# Minibinder design against an Armatimonadota bacterium N-acetyltransferase

Target sequence: MMLSELKFVEITDINDDLLLPWLRLWETAFPPVERILVSDLLKVLKDKARGLSVYDHLIAALDESGKFVGLIQYEIWPEISLALFWYLAVDPDIRGRGLGAKCYAEVKRRAKEAGAKALLFEVELPEESDDPELARRRIEFYRRQGALLLSGIRYLQFIGTHQPVVPMHIMLHPFEPMTPRQAFGLARKVFGDYVTQTGELELK

Starting binder: MKEYNREELIEFLEELKKENPENAELIEKAIEKVKEIKLTKDTNGSKILFVEDGDEYLLIQIKIDGKKFRVEDYLFGRYNR

Structure prediction before any mutation:
Amino acid sequence: MMLSELKFVEITDINDDLLLPWLRLWETAFPPVERILVSDLLKVLKDKARGLSVYDHLIAALDESGKFVGLIQYEIWPEISLALFWYLAVDPDIRGRGLGAKCYAEVKRRAKEAGAKALLFEVELPEESDDPELARRRIEFYRRQGALLLSGIRYLQFIGTHQPVVPMHIMLHPFEPMTPRQAFGLARKVFGDYVTQTGELELK
Amino acid sequence: MKEYNREELIEFLEELKKENPENAELIEKAIEKVKEIKLTKDTNGSKILFVEDGDEYLLIQIKIDGKKFRVEDYLFGRYNR
């Protein structure tokens, strides 16, 4: 079967036909403790329609037939030249087509176009996961894409009072040389006291 | 897809409530949203109805064409468990 390029479209309106497919995949791809309020996602879209929230993006990935096959949610922090993605997932029934790598490449492309010098994101700790082998495979996937794991830290995810605080890993994909101390500095700027140094910093 | 006038859309949602008694509060809120839709020049096209109750929520995607509605999709979800 021929591999086709994905089409990536941004959802900028709460009435977009792609929103329900996006949310349906999002609910199945992420455990409840990683999910923000749907009302918060809708607020991003409402603000965009009013010319606000220009740095938060919900992206749908479509195959050549226009079928929804993946999602990205990312944001840009221009003051520190950083892009972050919070959600990236592909239709699990369409494995083996490199869809995850294509979505990752797209968020990298958009981050670079926005002037970011790195991409930052979080992943589950395998030792805290209900499925440690899957958590390890996700880390290996991102490493194959060129991302590095920031070790020697403790990071506690806080996404609102509707969810517990959850320990997570931070990974970064630098677009230029970056030291472990520089990576930790970026994480501190994003997360404040939710990320602390607990040992020797490494970025591997 | 079937086209509904407003009363028929409400009847569809009443049947959905019968089929989904665990979601009755959400669906009742959706019915109230449907009753409140004002049909103006700006309402044609796709519309998402969003309602929530506690840890649960419902989104309904509809298409409006004049005085007719089509239900394109819907999603029941929850934040916990």
């Amino acid at each position: 079967m021929m591999l086709s390029e994905l089409k990536f479209v941004e959802i900028t309106d709460i009435n977009d036909d792609l929103l329900l497919p996006w949310l349906r995949l999002w609910e199945t791809a992420f455990p409840p403790v990683e999910r923000i309020l749907v009302s918060d996602l809708l607020k991003v879209l409402k603000d965009k329609a009013r010319g606000l929230s220009v740095y938060d993006h919900l992206i749908a990935a479509l195959d050549e037939s226009g079928k929804f096959v993946g999602l990205i949610q990312y944001e840009i922090w221009p003051e520190i030249s950083l892009a972050l993605f919070w959600y990236l997932a592909v239709d699990p029934d369409i494995r083996g087509r490199g869809l995850g790598a294509k979505c990752y490449a797209e968020v990298k492309r958009r981050a670079k176009e926005a002037g970011a010098k790195a991409l930052l994101f979080e992943v589950e700790l395998p030792e805290e996961s209900d499925d440690p082998e899957l958590a390890r495979r996700r880390i290996e996937f991102y490493r194959r894409q060129g991302a590095l794991l920031l070790s020697g830290i403790r990071y506690l995810q806080f996404i609102g009072t509707h969810q517990p605080v959850v320990p997570m890993h931070i990974m970064l994909h630098p677009f230029e040389p970056m030291t472990p101390r520089q990576a930790f500095g970026l994480a501190r700027k994003v997360f404040g006291d939710y990320v602390t140094q607990t040992g020797e910093l490494e970025l591997k | 897809m079937k086209e509904y006038n407003r009363e028929e859309l409400i009847e569809f949602l009443e049947e959905l409530k019968k089929e989904n008694p665990e979601n009755a509060e959400l669906i009742e809120k959706a019915i109230e949203k449907v009753k409140e839709i004002k049909l103006t020049k700006d309402t044609n096209g796709s519309k998402i109805l969003f309602v929530e109750d506690g840890d649960e929520y419902l989104l309904i995607q509809i298409k409006i064409d004049g005085k007719k509605f089509r239900v394109e999709d819907y999603l029941f979800g929850r934040y916990n468990r």

All structures and binding outcomes described here were computed, not measured.

## Strand 3 and the terminal loop

With S46N/Y74V/Y79D, computed binding went up. Ser46 had hydrogen-bonded to target Asp17; Asn46 lay against that residue and bonded to the backbone of target Asn15. Val74 preserved a backbone bond to target Arg24. Asp79 lost the tyrosine's contacts with target His162 and Gln163 but still bonded to the target's Val38 backbone. No mutation could be credited alone, and all three entered the current lead.

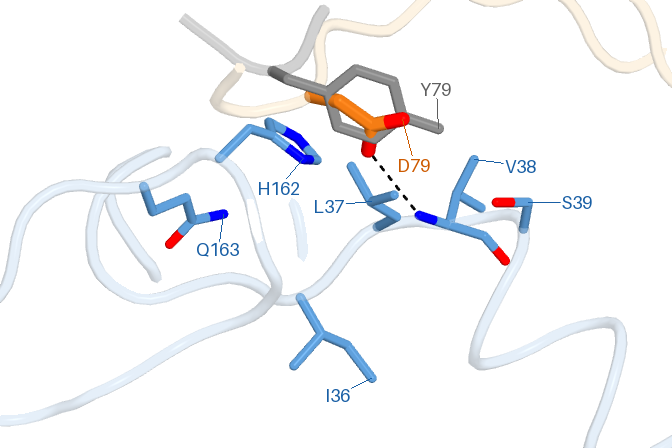
Y79D near target Leu37, Val38, His162 and Gln163, with the old side chain gray, the new one orange and target residues blue. Here and below, any dashes link polar atoms that lie close in one sampled model; only those that persist from model to model count as bonds in the text.

The predicted effect of D73N/R81I was negative. On strand 3, Asp73's salt bridge to target Arg24 became a neutral hydrogen bond, probably a weaker attraction. In the loop, Ile81 only grazed target Leu37, whereas Arg81 had bonded through its backbone to target His162.

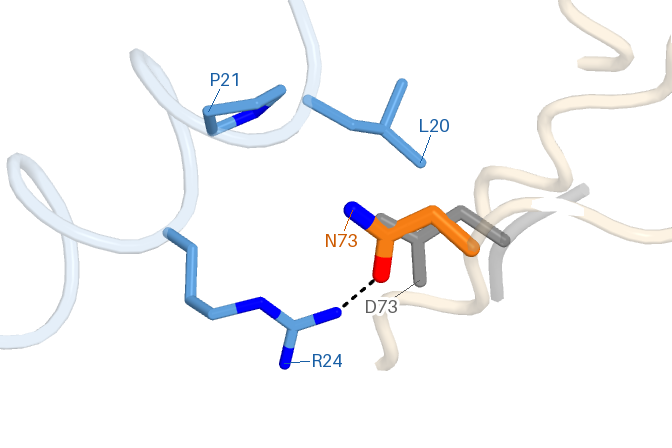
D73N beside target Leu20, Pro21 and Arg24.

N46D/F76Y/D79E was predicted to destabilize the complex strongly. Asp46 gave up the bond to target Asn15 and placed a negative charge near target Asp17, a likely source of repulsion. Position 76 remained marginal to the interface, and Glu79 kept the bond to target Val38.

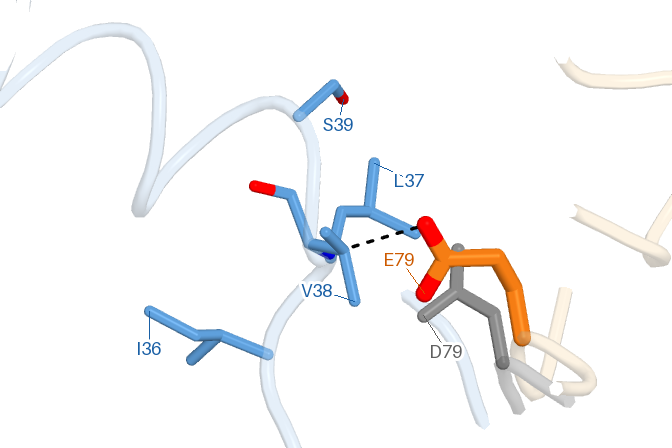
D79E beside target Ile36, Leu37, Val38 and Ser39.

## The face of the binder's sheet

Computed binding fell sharply with Y57S/K63T/L75Y. On strand 2, Thr63 could not replace Lys63's salt bridge to target Asp17, and Ser57 offered target Val38 a much smaller side chain. Tyr75 kept the leucine's contacts and added a hydrogen bond to target Glu27, but neighbouring binder residues lost contacts, perhaps displaced by the ring.

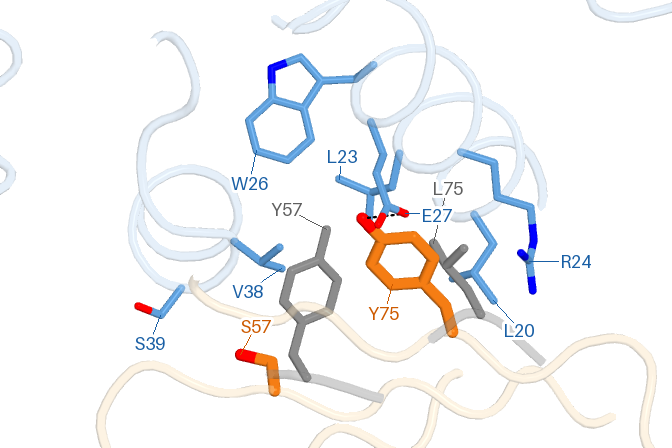
L75Y and Y57S facing target Leu20, Leu23, Arg24, Glu27 and Val38.

I48N/R78S was predicted to stabilize the complex. On strand 1, Ile48 had rested against target Leu19 and Leu20. Asn48 instead hydrogen-bonded to the backbone of target Ile14 and Asp16, suggesting that this loop suits an amide partner. Ser78 retained a backbone bond to target Arg35 and added one to target Glu27. Both mutations were carried into the current lead.

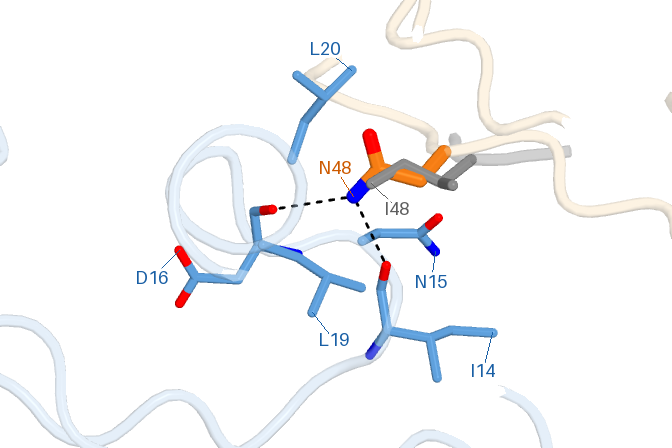
I48N beside target Ile14, Asn15, Asp16, Leu19 and Leu20.

For N46D/Q61Y/N80S, the predicted effect was strongly negative. The binder could not be placed reliably, so its new contacts were unknown. Asp46 may again have repelled target Asp17, though the variant also enlarged the lightly engaged Gln61 and shortened Asn80, which had bonded to target Gln163.

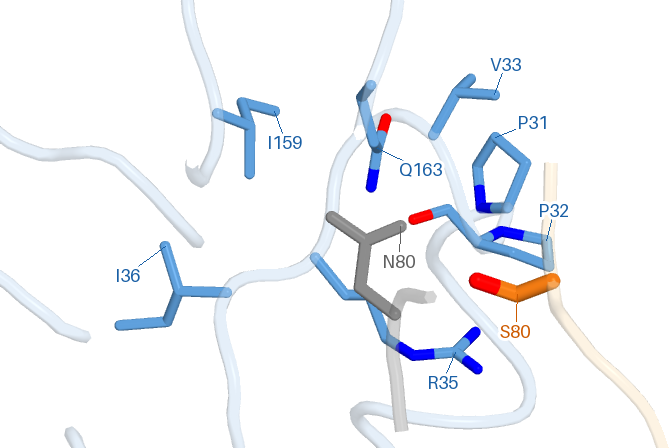
N80S near target Pro32, Arg35 and Gln163, with the variant laid onto the current lead's pose.

Y57P/D73T/S78V also sent computed binding far down. No dependable binding geometry emerged. The variant removed Tyr57's hydroxyl, which had bonded to target Glu27, and Asp73's charge opposite target Arg24. Proline lacks a backbone NH and may also have disrupted strand 2.

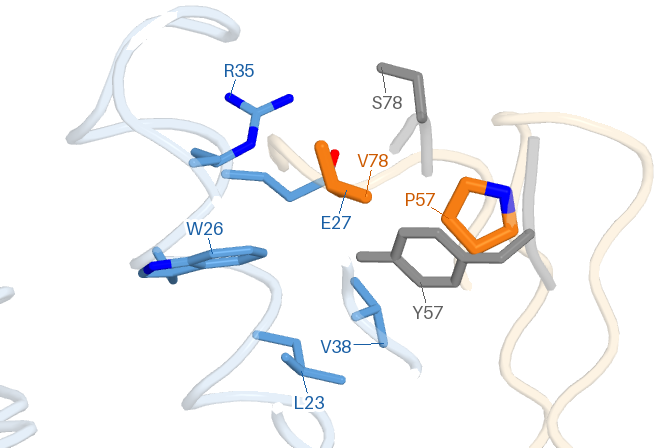
Y57P and S78V near target Glu27, Arg35 and Val38, with the variant laid onto the current lead's pose.

## Contacts from target Leu20 to Ser39

Computed binding went down with D73E/V74L/R81Q. Glu73 preserved the salt bridge to target Arg24, but Leu74 lost the backbone bond to that residue and binder Leu75 no longer lay against it. Charge alone thus seemed insufficient, and side-chain length may have mattered too. Position 81 exchanged target Gln163 for Pro32.

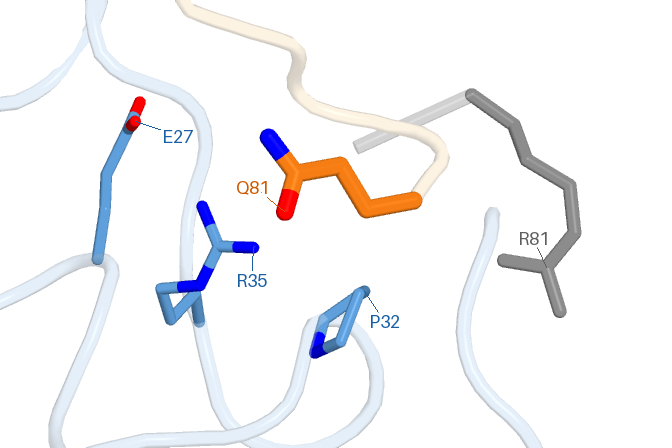
R81Q near target Glu27, Pro32 and Arg35, with the current lead laid onto the new pose.

L59I/D79F/R81I had a large negative predicted effect. Ile59 still touched target Leu20. Phe79 covered target Leu37, Val38 and Ser39 but could not accept a hydrogen bond from the Val38 backbone as Asp79 had. Ile81 made no lasting contact, and binder Ser78 lost its bond to target Glu27. Added hydrophobic surface apparently did not repay the lost polar contacts.

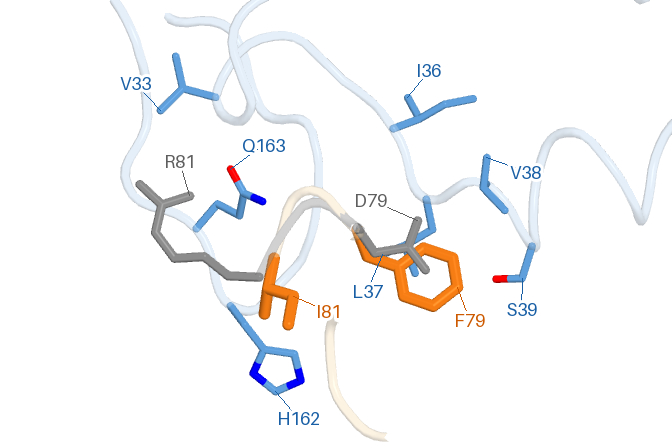
D79F and R81I near target Leu37, Val38, Ser39 and Gln163.

## Around target Asp17

N46R/K63H/R81Q was predicted to destabilize the complex markedly. Arg46 formed a salt bridge to target Asp17 but lost the bond to the target's Asn15 backbone. His63 dropped the existing bridge to Asp17, and Gln81 only brushed target Gln163. Supplying the positive charge from another position seemed a poor substitute.

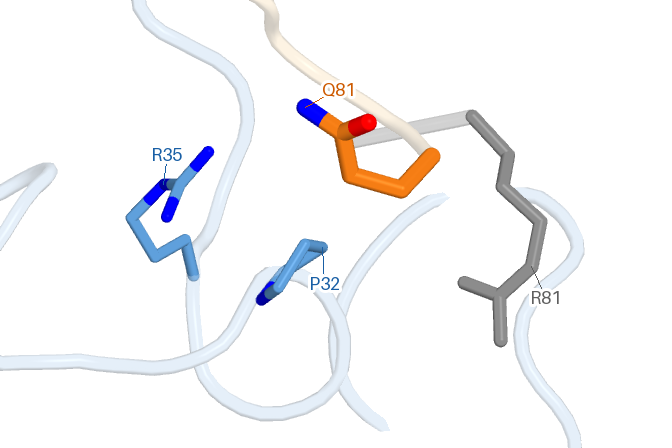
R81Q near target Pro32 and Arg35, with the current lead laid onto the new pose.

With K47Q/Q61R/N80Y, computed binding declined. Gln47 made fuller contact with target Asn15, and Arg61 bonded to the backbone of target Asp17. However, binder Lys63 lost its salt bridge, possibly through competition from the new arginine. Tyr80 lay against target Leu37, giving up Asn80's bond to target Gln163.

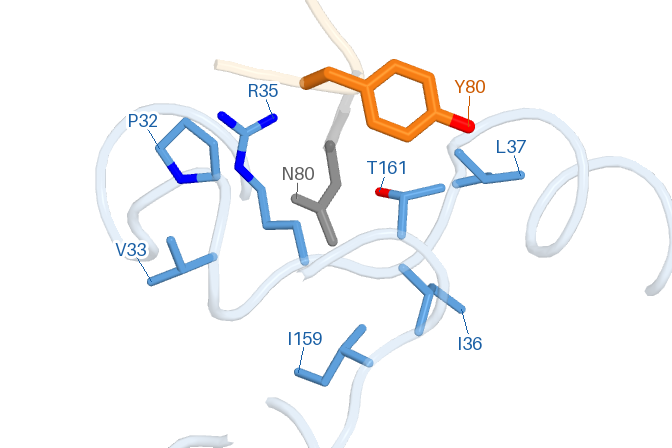
N80Y near target Pro32, Arg35, Ile36 and Leu37.

## The hydrophobic patch and its rim

Y57Q/L59K/R81Q lowered computed binding greatly. The binder's position was too uncertain for contacts to be read. Lys59 would bring a charge to where leucine had met target Leu20, which is costly if buried, and Gln57 lacked the ring that had covered target Val38.

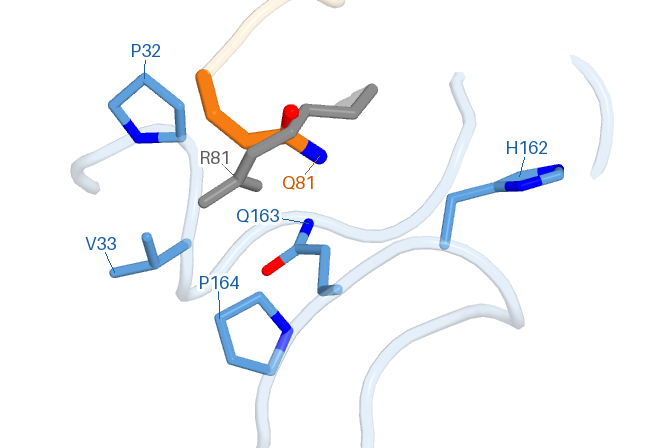
R81Q near target Pro32, His162 and Gln163, with the variant laid onto the current lead's pose.

The predicted effect of E28D/E52Q/L59A was positive. Position 28, in the binder's second helix, stayed out of steady contact, and position 52 remained peripheral, near target Ser39. Ala59 still touched target Leu20. Binder Phe50 left target Val38 for Leu19 and Leu23, while binder Asn48 reached target Leu20. The smaller alanine may have let its neighbours settle closer, although it was not tested alone. This variant became the current lead.

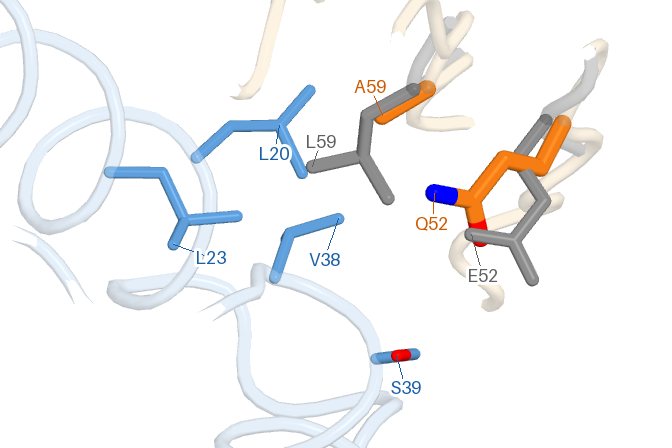
L59A and E52Q facing target Leu20, Leu23, Val38 and Ser39.

Computed binding dropped steeply for F50L/A59R/L75Y. No trustworthy arrangement of the complex was found. All three positions had faced target leucines, so a bulky, charged Arg59 plausibly fitted badly, with the smaller Leu50 and larger Tyr75 further disturbing the fit.

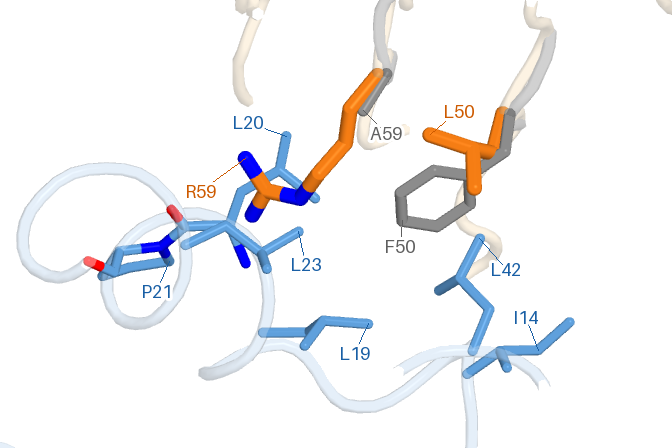
F50L and A59R near target Leu19, Leu20, Leu23 and Leu42, with the variant laid onto the current lead's pose.

N48L/F50Y/Q61N was predicted to destabilize the complex. Leu48 touched target Ile14 but could not make the asparagine's side-chain hydrogen bonds. Tyr50 left target Leu19 and Leu23 for Val38, perhaps because its hydroxyl suited the leucines poorly. Asn61 met target Leu20, while binder Asn46 and Lys63 lost their bonds to target Asn15 and Asp17, respectively.

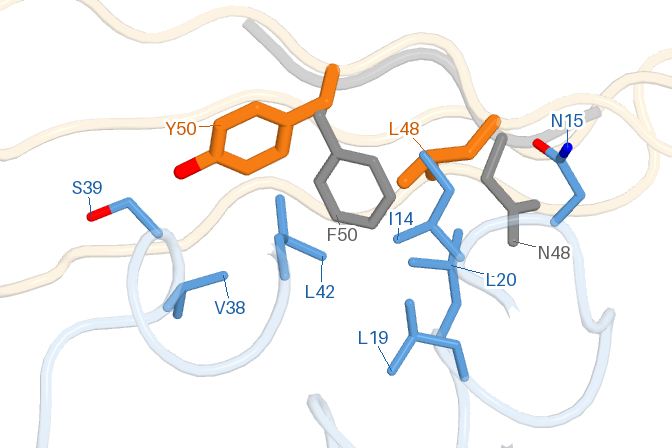
N48L and F50Y near target Ile14, Asn15, Leu19, Val38 and Leu42.

## Opposite target Arg24 and Val38

D73K/D79E brought computed binding down substantially. Lys73 touched target Leu20 and Pro21, but the charge reversal abolished the salt bridge to target Arg24 and probably added repulsion. Binder Leu75 also lost contact with target Leu20. Glu79 again kept the bond to target Val38, so its contacts did not explain the drop.

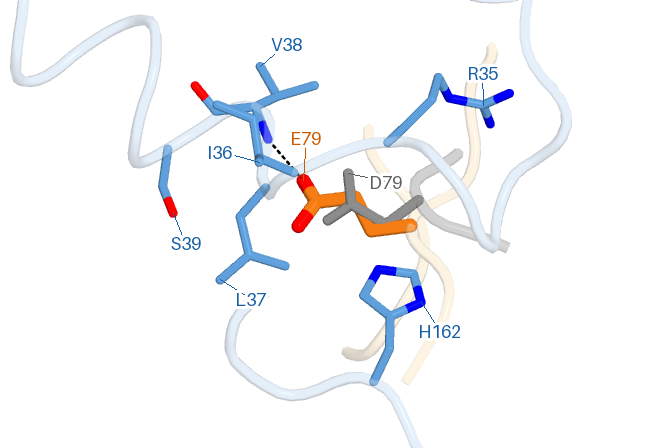
D79E beside target Leu37, Val38 and Ser39.

## What the target wants from a binder

The best design combined S46N/Y74V/Y79D, I48N/R78S and E28D/E52Q/L59A. Its modelled interface was confident, and its computed binding was far above that of the starting binder.

Final binder: MKEYNREELIEFLEELKKENPENAELIDKAIEKVKEIKLTKDTNGNKNLFVQDGDEYLAIQIKIDGKKFRVEDVLFGSDNR

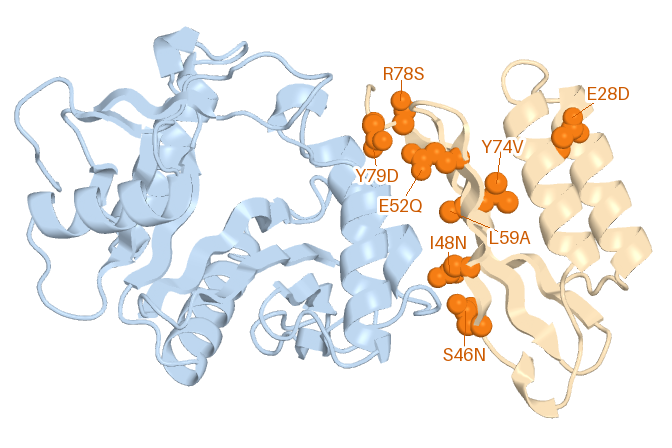
The final complex, with the target pale blue, the binder pale orange and side chains that differ from the start as orange spheres.

Because mutations were always tested in groups, preferences at single positions remain inferences. The predictions favor a hydrophobic centre against target Leu19, Leu20, Leu23 and Leu42, made of binder Phe50, Leu75 and a small residue such as Ala59. Beside it, binder Tyr57 covered target Val38 and bonded to Glu27.

Around that centre, they favor polar partners. Neutral amides at binder positions 46 and 48 bonded to the backbone of target Ile14 to Asp16. Binder Lys63 paired with target Asp17, and binder Asp73 with target Arg24. Short side chains suited binder positions 74, 78 and 79: Val74 and Ser78 made backbone bonds to target Arg24, Glu27 and Arg35, while Asp79 bonded to the target's Val38 backbone. Binder Arg81 changed partners between models, but every variant replacing it fared worse.

The predictions argue against charged residues at binder positions 46 and 59, tyrosine at 50 or 75, and replacing Tyr57, Lys63 or Asp73. Extra hydrophobic contact at the rim did not appear to make up for lost hydrogen bonds.